Designing a minibinder against an IrrE N-terminal-like domain protein

A tryptophan on a strand, with an isoleucine on one side and an arginine on the other, is the most distinctive residue of this site, putting a broad aromatic ring right beside a positive charge. It belongs to the target, an IrrE N-terminal-like domain-containing protein from Planctomycetota, and the sequence used here may be just one domain of that protein.

Target sequence: MLLEIPPEQIQTTIEQCARELLAEAGIEQPPVDAIELARRLGLTVAQDGPSEVRARFVRLSPHSAGTILLADEVRSERRQWAVAHEIGEFATRRVFAELGVPLVDIQLSAREQMANQLAGALLLPGNWFQANGDQVDWDLLDLKSRFDTASHELIARRMLQMSPAVIISLFDQGKLIWRRSNLMHRPRPLTDAEHKAWQVTHQQCQASRLDQNELPEGLSDIRCWPVHEANWSREIMRTELEEWQ

The starting design is a helical minibinder of 71 residues, rich in aspartate and glutamate, that cannot be placed on the target with any confidence.

Starting sequence: SLLDELREFLGDDAFDDLMAFLESKEGALEAFLAEAEEADDFEEFLNFISDFLWDNYGEDAEDDTFGPGNR

The predicted pose of the binder on its target:
């Protein structure tokens, strides 16, 4: 059923649903605190204690908005994601209804995928993310400070759903983990210029940006940011593609 | 093989954790193994793994597979 709907229509409907939920909650600017959002939507957020599941949704009556049971979690962005995901579960019916998908045709896996997409759109609403990205020249750390309830990886992946045309690369422990473009074709392999920018950031724990005269043909910007912890080195690189075509 | 490359890439412990996670999810290991036979190269295989985990499990999968993600 979902495979027959154009991906752009699905994404537009998700973005619209996220905007509606935020408006209903009276949340008008980033950052989005998913716990506060849940409460403003009438959901109860309560402690689940030690649990293997970070969060789960329970409905005590057919007329209640429901309760999100939240397990212990020390990383705030993981708590925000867990709550945002459960709000997404709460709201999946709204998205499927808008897409014209009958409830009897919805598999549990499609519901989970939709909840994940809604969670991303709630923490990083597309209209706010695009505007703030343009405003800060897509600086990852500036975006993180404005959307501080979202993780750096969520922000990086969200860039692929915005303008302009980019390639995003994520490195862990000195190794490329993923490299994606928001264009329809596979991104070119890492260029020597990109490798240089990454090496500076990896070795020096400092953001790097190549000068215009260092950029290979077809690329208009290369930036890399560290997301380092004491025992884990992550770098995120954003490569902007030339707009001439 | 791309699976041998993945074990070398992740290290034994992380590889075993990934396999255990995929075995715990209905149909996931079968899809993973099928892509390991069909991917053109290791980079394409890694992108598939990352996208598959993200699309189906979001940030929850990151900690189980590639270390302390969600930052």
């Amino acid at each position: 059923m979902l495979l027959e709907i154009p991906p752009e229509q699905i994404q537009t409907t998700i973005e619209q649903c996220a905007r509606e939920l935020l408006a209903e909650a009276g949340i008008e600017q980033p950052p989005v605190d998913a716990i506060e959002l849940a409460r403003r939507l009438g959901l109860t957020v309560a402690q689940d204690g030690p649990s293997e599941v970070r969060a789960r949704f329970v409905r005590l009556s057919p007329h209640s908005a429901g309760t999100i049971l939240l397990a212990d979690e020390v990383r705030s962005e993981r708590r925000q994601w867990a709550v945002a995901h459960e709000i997404g579960e709460f709201a999946t019916r709204r998205v499927f209804a808008e897409l014209g998908v009958p409830l009897v045709d919805i598999q549990l896996s499609a519901r989970e995928q939709m909840a994940n997409q809604l969670a991303g759109a709630l923490l990083l609403p597309g209209n706010w993310f695009q505007a703030n990205g343009d405003q800060v020249d897509w600086d990852l750390l500036d975006l993180k400070s404005r959307f501080d309830t979202a993780s750096h990886e969520l922000i990086a992946r969200r860039m692929l759903q915005m303008s302009p045309a980019v390639i995003i690369s994520l490195f862990d422990q000195g190794k490329l983990i993923w490299r994606r473009s928001n264009l329809m074709h596979r991104p070119r392999p890492l260029t020597d210029a990109e490798h240089k920018a990454w090496q500076v950031t990896h070795q020096q724990c400092q953001a790097s940006r190549l000068d215009q005269n260092e950029l290979p043909e077809g690329l208009s910007d290369i930036r890399c940011w560290p997301v380092h912890e004491a025992n884990w080195s992550r770098e995120i690189m954003r490569t902007e593609l030339e707009e001439w075509q | 093989s791309l699976l041998d490359e993945l074990r070398e890439f992740l290290g034994d412990d992380a590889f075993d954790d990934l396999m255990a996670f995929l075995e715990s999810k209905e149909g996931a290991l079968e899809a993973f193994l099928a892509e390991a036979e069909e991917a053109d190269d290791f980079e394409e295989f890694l992108n598939f793994i990352s996208d598959f985990l993200w699309d189906n499990y979001g940030e929850d999968a990151e900690d189980d597979t590639f270390g302390p993600g969600n930052r």

All structures and outcomes here are computed predictions, and real binding may differ. Each variant makes one substitution in the template, the best design so far, which at first is the starting sequence. Substitutions are always in the binder.

1. Gly67Leu, in the loop at the binder's C-terminal end, is predicted to make little difference. The glycine has no reliable position against the target, while the leucine rests on the target's Ile177. Two branched hydrocarbon side chains are natural partners, but this pairing brings no clear overall gain, and the starting design remains the template.

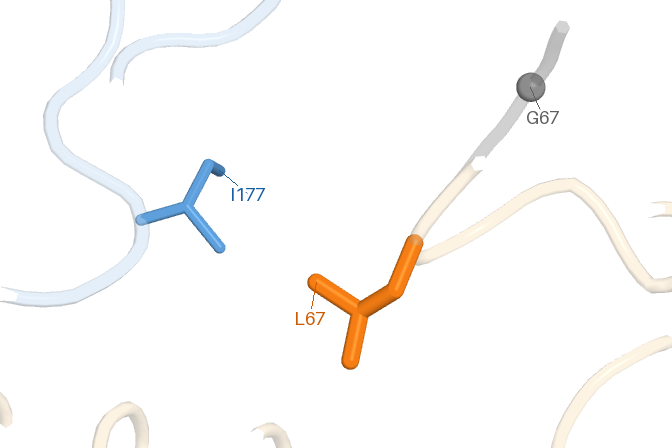
Gly67Leu beside the target's Ile177, with the old binder laid onto the new pose, the old side chain in gray, the new one in orange and the target in blue. These views use one predicted model apiece and draw its polar contacts as dashes; the text counts only contacts that most of the models share.

2. Asp41Gln, in the loop leading into helix 4, is predicted to be harmful. The substitution removes a negative charge and keeps the position polar. The binder's placement is uncertain with either residue, so there are no dependable contacts to explain the decline.

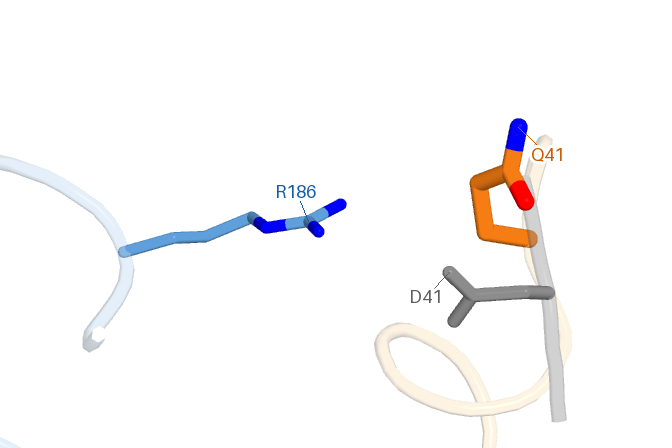
Asp41Gln, shown with the target's Arg186.

3. In helix 4, Asp51Val is predicted to impair binding. Neither version settles convincingly on the target, which leaves only general chemistry to go on. Valine cannot pair with a positive charge as aspartate can, and that may matter against a target so rich in arginine.

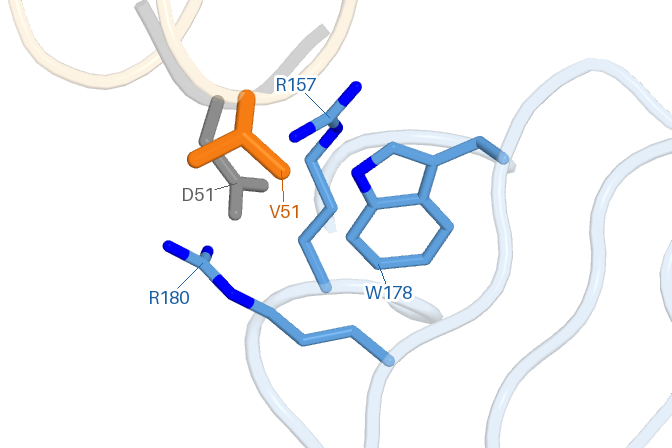
Asp51Val with the target's Arg157, Trp178 and Arg180.

4. Asn56Gln lengthens an amide side chain in helix 4 by one carbon and is predicted to be harmful. The hydrogen-bonding group is the same, with more reach and flexibility. The binder still lacks a reliable docking position, and the cause of the loss is unclear.

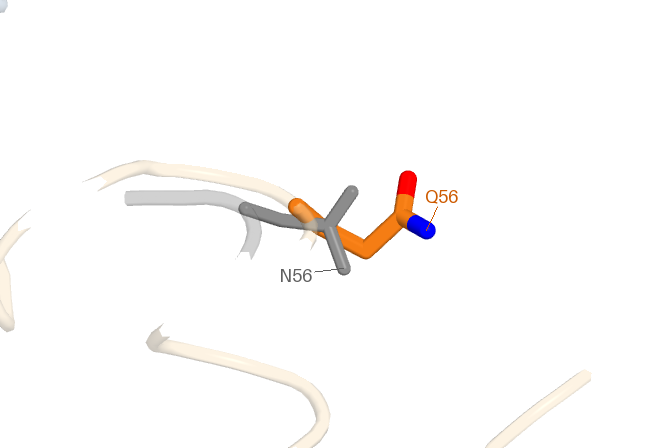
Asn56Gln, with the old binder laid onto the new pose and no target residue near enough to draw.

5. Back in the terminal loop, Gly69Ala is predicted to impair binding. An added methyl group narrows the range of shapes a backbone can adopt. That could matter in a loop, but with neither design confidently placed, no contact supports the idea.

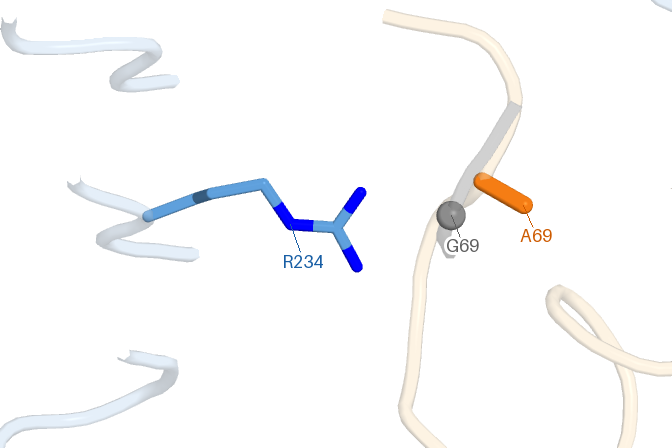
Gly69Ala and the target's Arg234.

6. Asp63Glu, in helix 5, is predicted to be harmful. Glutamate carries the same negative charge a little farther from the backbone, and the extra reach does not resolve where the binder sits. Contacts offer no explanation, and the template is still the starting design.

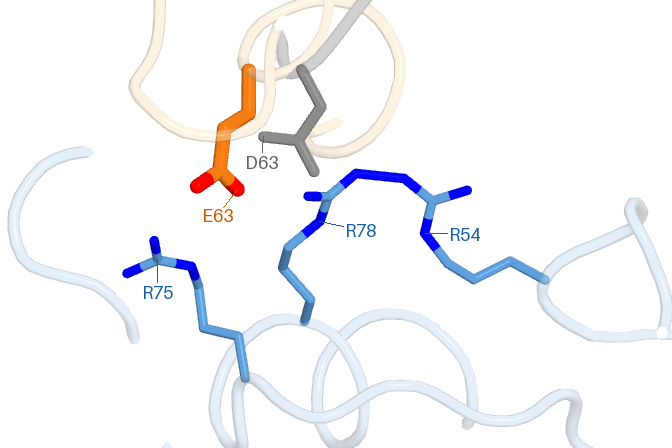
Asp63Glu with the target's Arg54, Arg75 and Arg78.

7. Glu62Met, one position earlier in helix 5, is predicted to improve binding greatly. The binder now takes up a credible position, with Met62 just grazing the target's Glu153, Arg157, Ile177 and Trp178. Such light contact hardly accounts for so large a gain, so removing the glutamate may matter more than adding the methionine. An acid here would face the like charge of the target's Glu153 and have to shed water beside hydrophobic groups, whereas a neutral, flexible side chain largely avoids both costs. This variant becomes the template.

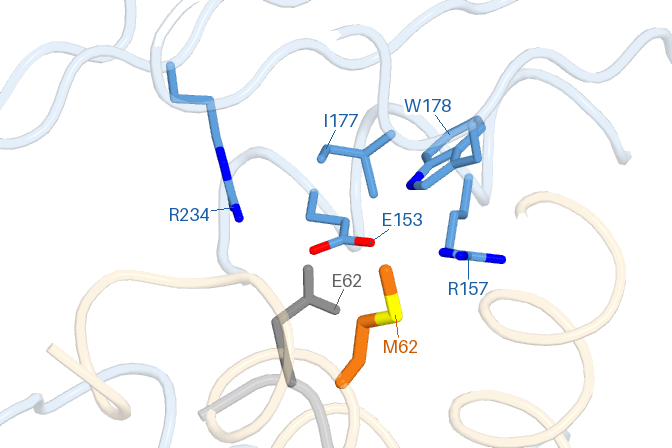
Glu62Met among the target's Glu153, Arg157, Ile177, Trp178 and Arg234.

8. Asn47Tyr, in helix 4, is predicted to impair binding. In the template, Asn47 makes a hydrogen bond to the backbone of the target's Arg179. Tyrosine gives that up and lies along the target's strand, against Leu176, Ile177, Trp178 and Arg179. Broader contact apparently does not make up for a well-aimed bond to the backbone, and the tyrosine is not kept.

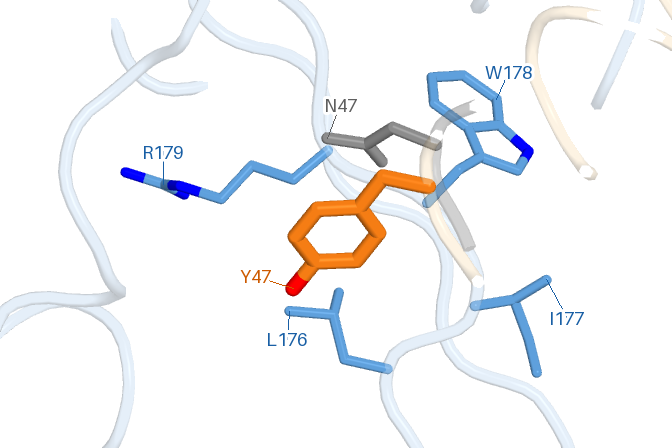
Asn47Tyr with the target's Leu176, Ile177, Trp178 and Arg179.

9. In the terminal loop, Pro68Ser is predicted to be very harmful. Proline sits against the target's Arg75 and Trp232. Serine keeps the tryptophan contact, loses Arg75 and forms a hydrogen bond to the target's Arg234. The tail also finds new partners: binder Asn70 meets the target's Glu77 and Arg78, and binder Arg71 bonds backbone to backbone with the target's His152. These additions do not offset the loss, which suggests that proline's nonpolar ring, or the shape it imposes on the loop, is worth more.

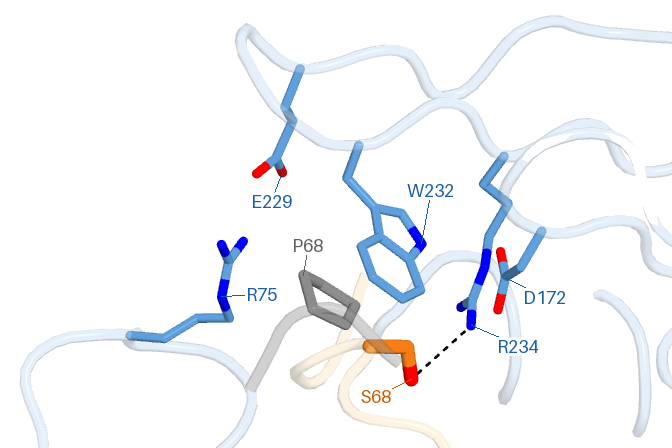
Pro68Ser with the target's Arg75, Asp172, Glu229, Trp232 and Arg234.

10. Pro68Asp puts an acid at the same position and is predicted to impair binding severely. Aspartate forms a salt bridge with the target's Arg75 but no longer rests on its Trp232, and the backbone bond between binder Arg71 and target His152 appears again. Serine retains the tryptophan contact and aspartate does not, yet both fare badly. The likelier common cause is therefore the loss of proline's own rigid shape and fit.

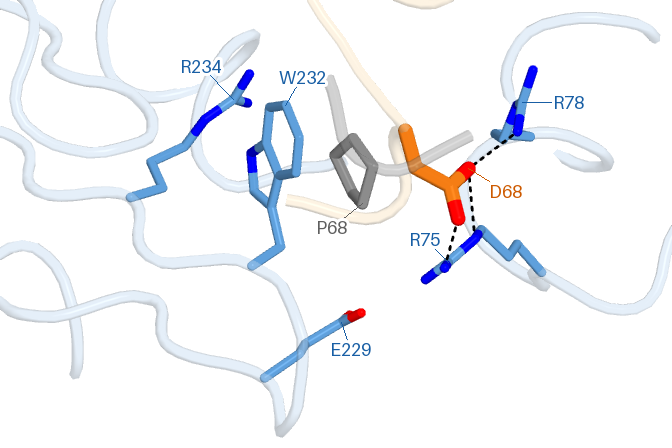
Pro68Asp with the target's Arg75, Arg78, Glu229, Trp232 and Arg234.

11. Phe66Met, at the end of helix 5, is predicted to be very harmful. The phenyl ring presses against the target's Ile177, while methionine leaves that partner and only brushes the target's Trp232. Binder Pro68 also loses its contact with the target's Arg75. Being hydrophobic is evidently not enough here, and the flat, stiff ring may also help position the loop that follows.

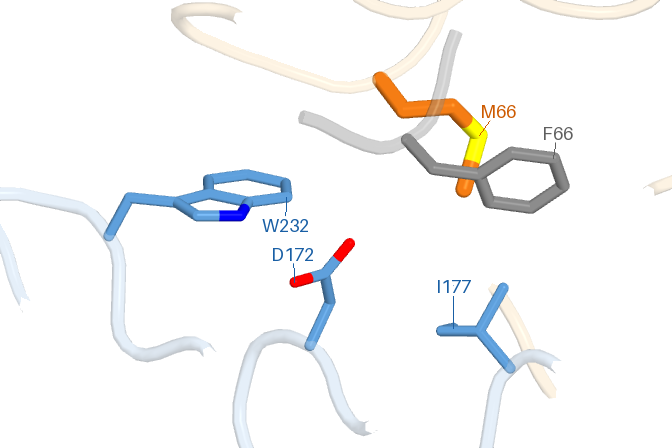
Phe66Met beside the target's Asp172, Ile177 and Trp232.

12. At the binder's last residue, Arg71Phe is predicted to be harmless, with no clear benefit. Either side chain lies against the target's Trp232. Elsewhere, binder Phe42 and Leu46 gain contact with the target's Lys175, and binder Glu43 with its Leu176, while the backbones of binder Phe9 and Asp55 lose hydrogen bonds to the target's Lys175 and Asn116, respectively. The gains and losses seem to cancel, and the template keeps Arg71.

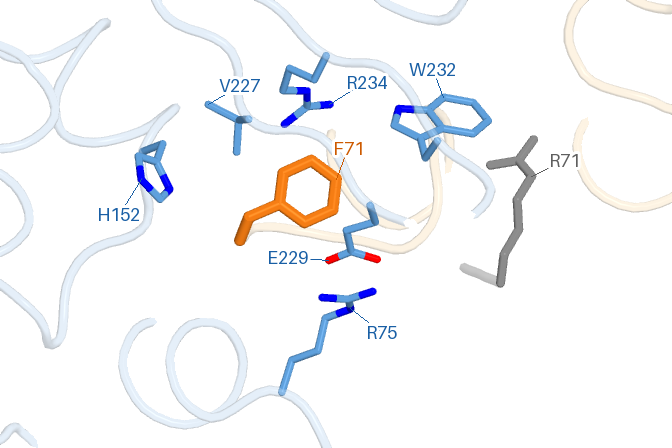
Arg71Phe, with the old binder laid onto the new pose, and the target's Arg75, His152, Val227, Glu229, Trp232 and Arg234.

13. Glu59Gly, at the start of helix 5, is predicted to impair binding sharply. Glutamate does double duty, leaning on the target's Trp81 and forming a hydrogen bond with its Ser151. Glycine keeps only a faint contact with the tryptophan. Binder Phe9 also loses its backbone bond to target Lys175, and binder Pro68 comes away from target Arg75. The missing side chain probably explains much of the damage, and glycine's tendency to loosen helices may add to it.

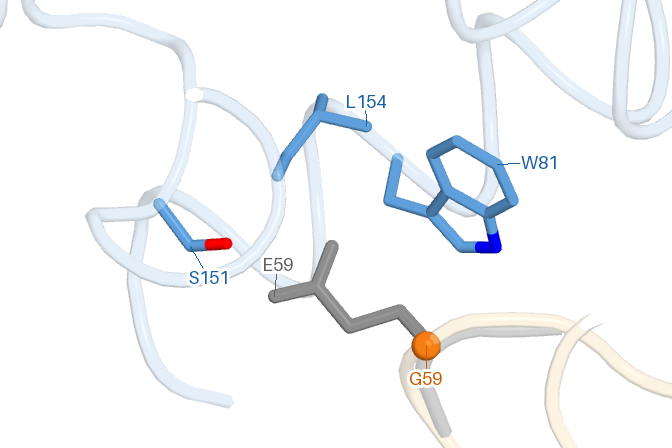
Glu59Gly with the target's Trp81, Ser151 and Leu154.

14. Asp63Tyr, in helix 5, is predicted to be helpful. Aspartate only skims the target's Arg78 and Arg234, whereas tyrosine lies against its Arg75 and Arg78 and makes a hydrogen bond to Arg75. Arginine offers a flat face as well as a charge, which may be why a polar aromatic ring suits this spot. Contacts change elsewhere too: binder Phe42 and Glu43 meet the target's Lys175 and Leu176, and binder Ser50 bonds to the backbone of target Ile177. In exchange, binder Asp51 loses its salt bridge to target Arg157, and the backbone bonds from binder Phe9 and Asp55 to target Lys175 and Asn116 disappear. Tyr63 joins Met62 in the template.

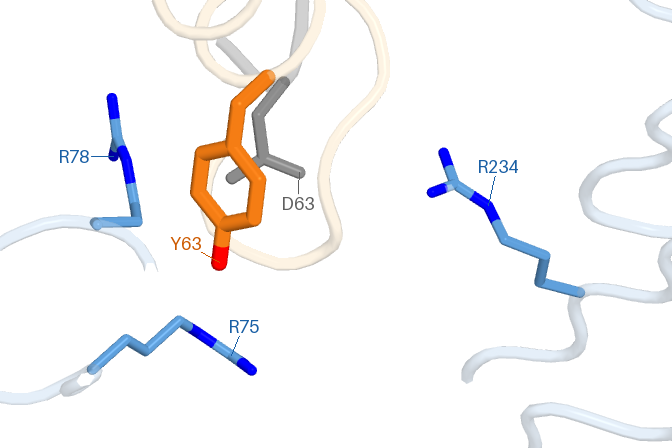
Asp63Tyr with the target's Arg75, Arg78 and Arg234.

15. In the turn between helices 4 and 5, Gly58Pro is predicted to be very harmful. Glycine makes only glancing contact with the target's Trp81 and Asn116, yet with proline the binder can no longer be placed reliably. The cause is plausibly in the backbone: glycine permits bends that proline forbids, and this turn links two helices that both face the target. Gly58 stays.

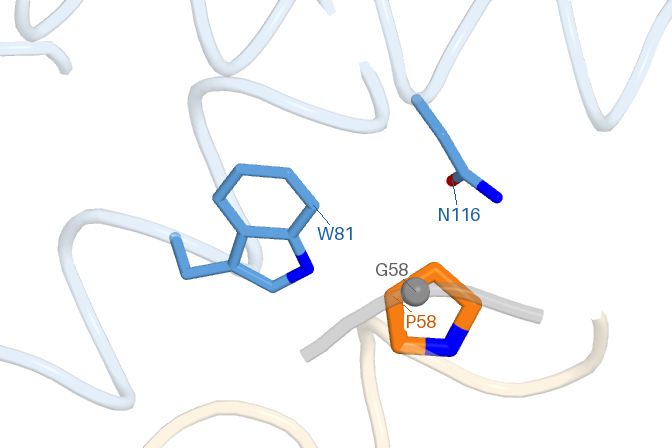
Gly58Pro beside the target's Trp81 and Asn116.

16. Asn47Gln, in helix 4, is predicted to improve binding. Both amides rest on the target's Trp178 and bond to the backbone of its Arg179, so the visible differences lie elsewhere. Binder Phe9 gains contact with target Gln173 and binder Leu46 with target Lys175, while binder Asp60 moves off target Arg54. The extra carbon may let the helix settle more comfortably while preserving the hydrogen bond that tyrosine gives up at this position. Gln47 is carried into the template.

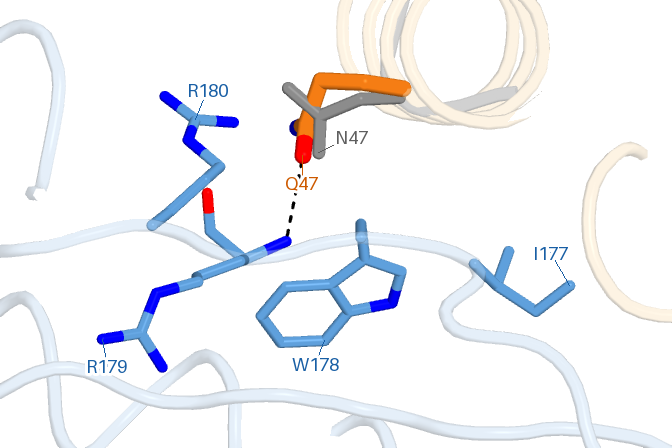
Asn47Gln with the target's Ile177, Trp178, Arg179 and Arg180.

17. Asp60Phe, in helix 5, is predicted to impair binding greatly. Aspartate forms a salt bridge with the target's Arg78 and sits against its Trp81, but phenylalanine finds no lasting partner, and the binder shifts. Binder Glu43 and Trp54 lose contact with the target's Leu176 and Glu153, and binder Ser50 loses its bond to the backbone of target Ile177. A new contact between binder Arg71 and target Glu229 does not compensate. Unlike the loosely engaged aspartate replaced at position 63, this one appears to anchor the binder, and it is retained.

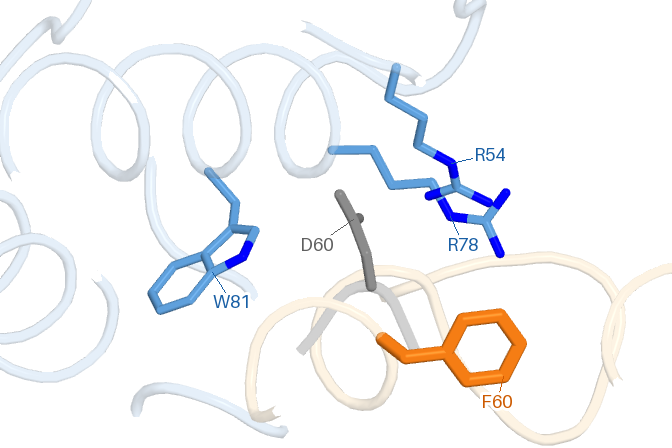
Asp60Phe with the target's Arg54, Arg78 and Trp81.

The best design overall is variant 16, which combines Glu62Met, Asp63Tyr and Asn47Gln. It is predicted to bind far better than the starting design, and its interface is modelled with confidence.

Final sequence: SLLDELREFLGDDAFDDLMAFLESKEGALEAFLAEAEEADDFEEFLQFISDFLWDNYGEDAMYDTFGPGNR

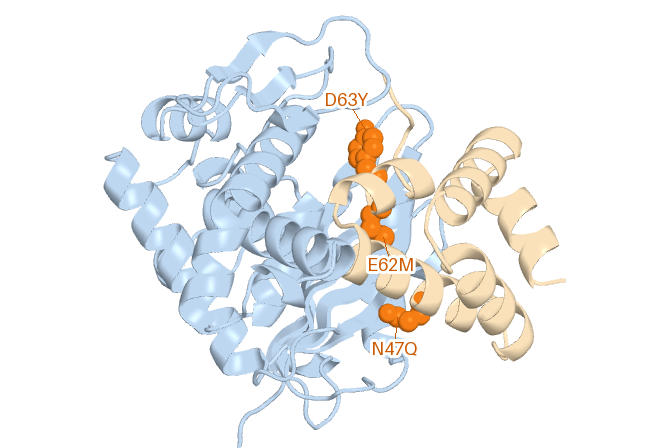
The whole final complex, with the target in pale blue, the binder in pale orange and the side chains of binder Gln47, Met62 and Tyr63 as orange spheres.

The predictions favor a binder that covers the target's strand from Lys175 to Arg180 with both hydrophobic and polar groups. Binder Phe9, Phe42, Leu46 and Phe66 gather around the target's Lys175 and Ile177, with phenylalanine preferred to methionine at position 66. Binder Gln47 and Ser50 bond to the strand's backbone, and position 47 does best with the longer amide. Binder Asp51 and Asp55 pair with the target's Arg180, while binder Trp54 lies on the target helix bearing Glu153, Leu154 and Arg157.

Along helix 5, they favor acids where those have definite partners: binder Glu59 with target Trp81 and Ser151, binder Asp60 with target Arg78, and binder Asp64 with target Arg54 and Arg78. Position 62 prefers neutral methionine to glutamate, although it is not among the final design's main contacts, and position 63 prefers tyrosine against the target's arginines. In the loops, the predictions favor glycine at binder position 58 and proline at 68, the latter against the target's Glu229 and Trp232. They argue against stiffening the turn, replacing that proline with a small polar residue, stripping the side chain from position 59, or trading the polar bonds at positions 47 and 60 for aromatic bulk.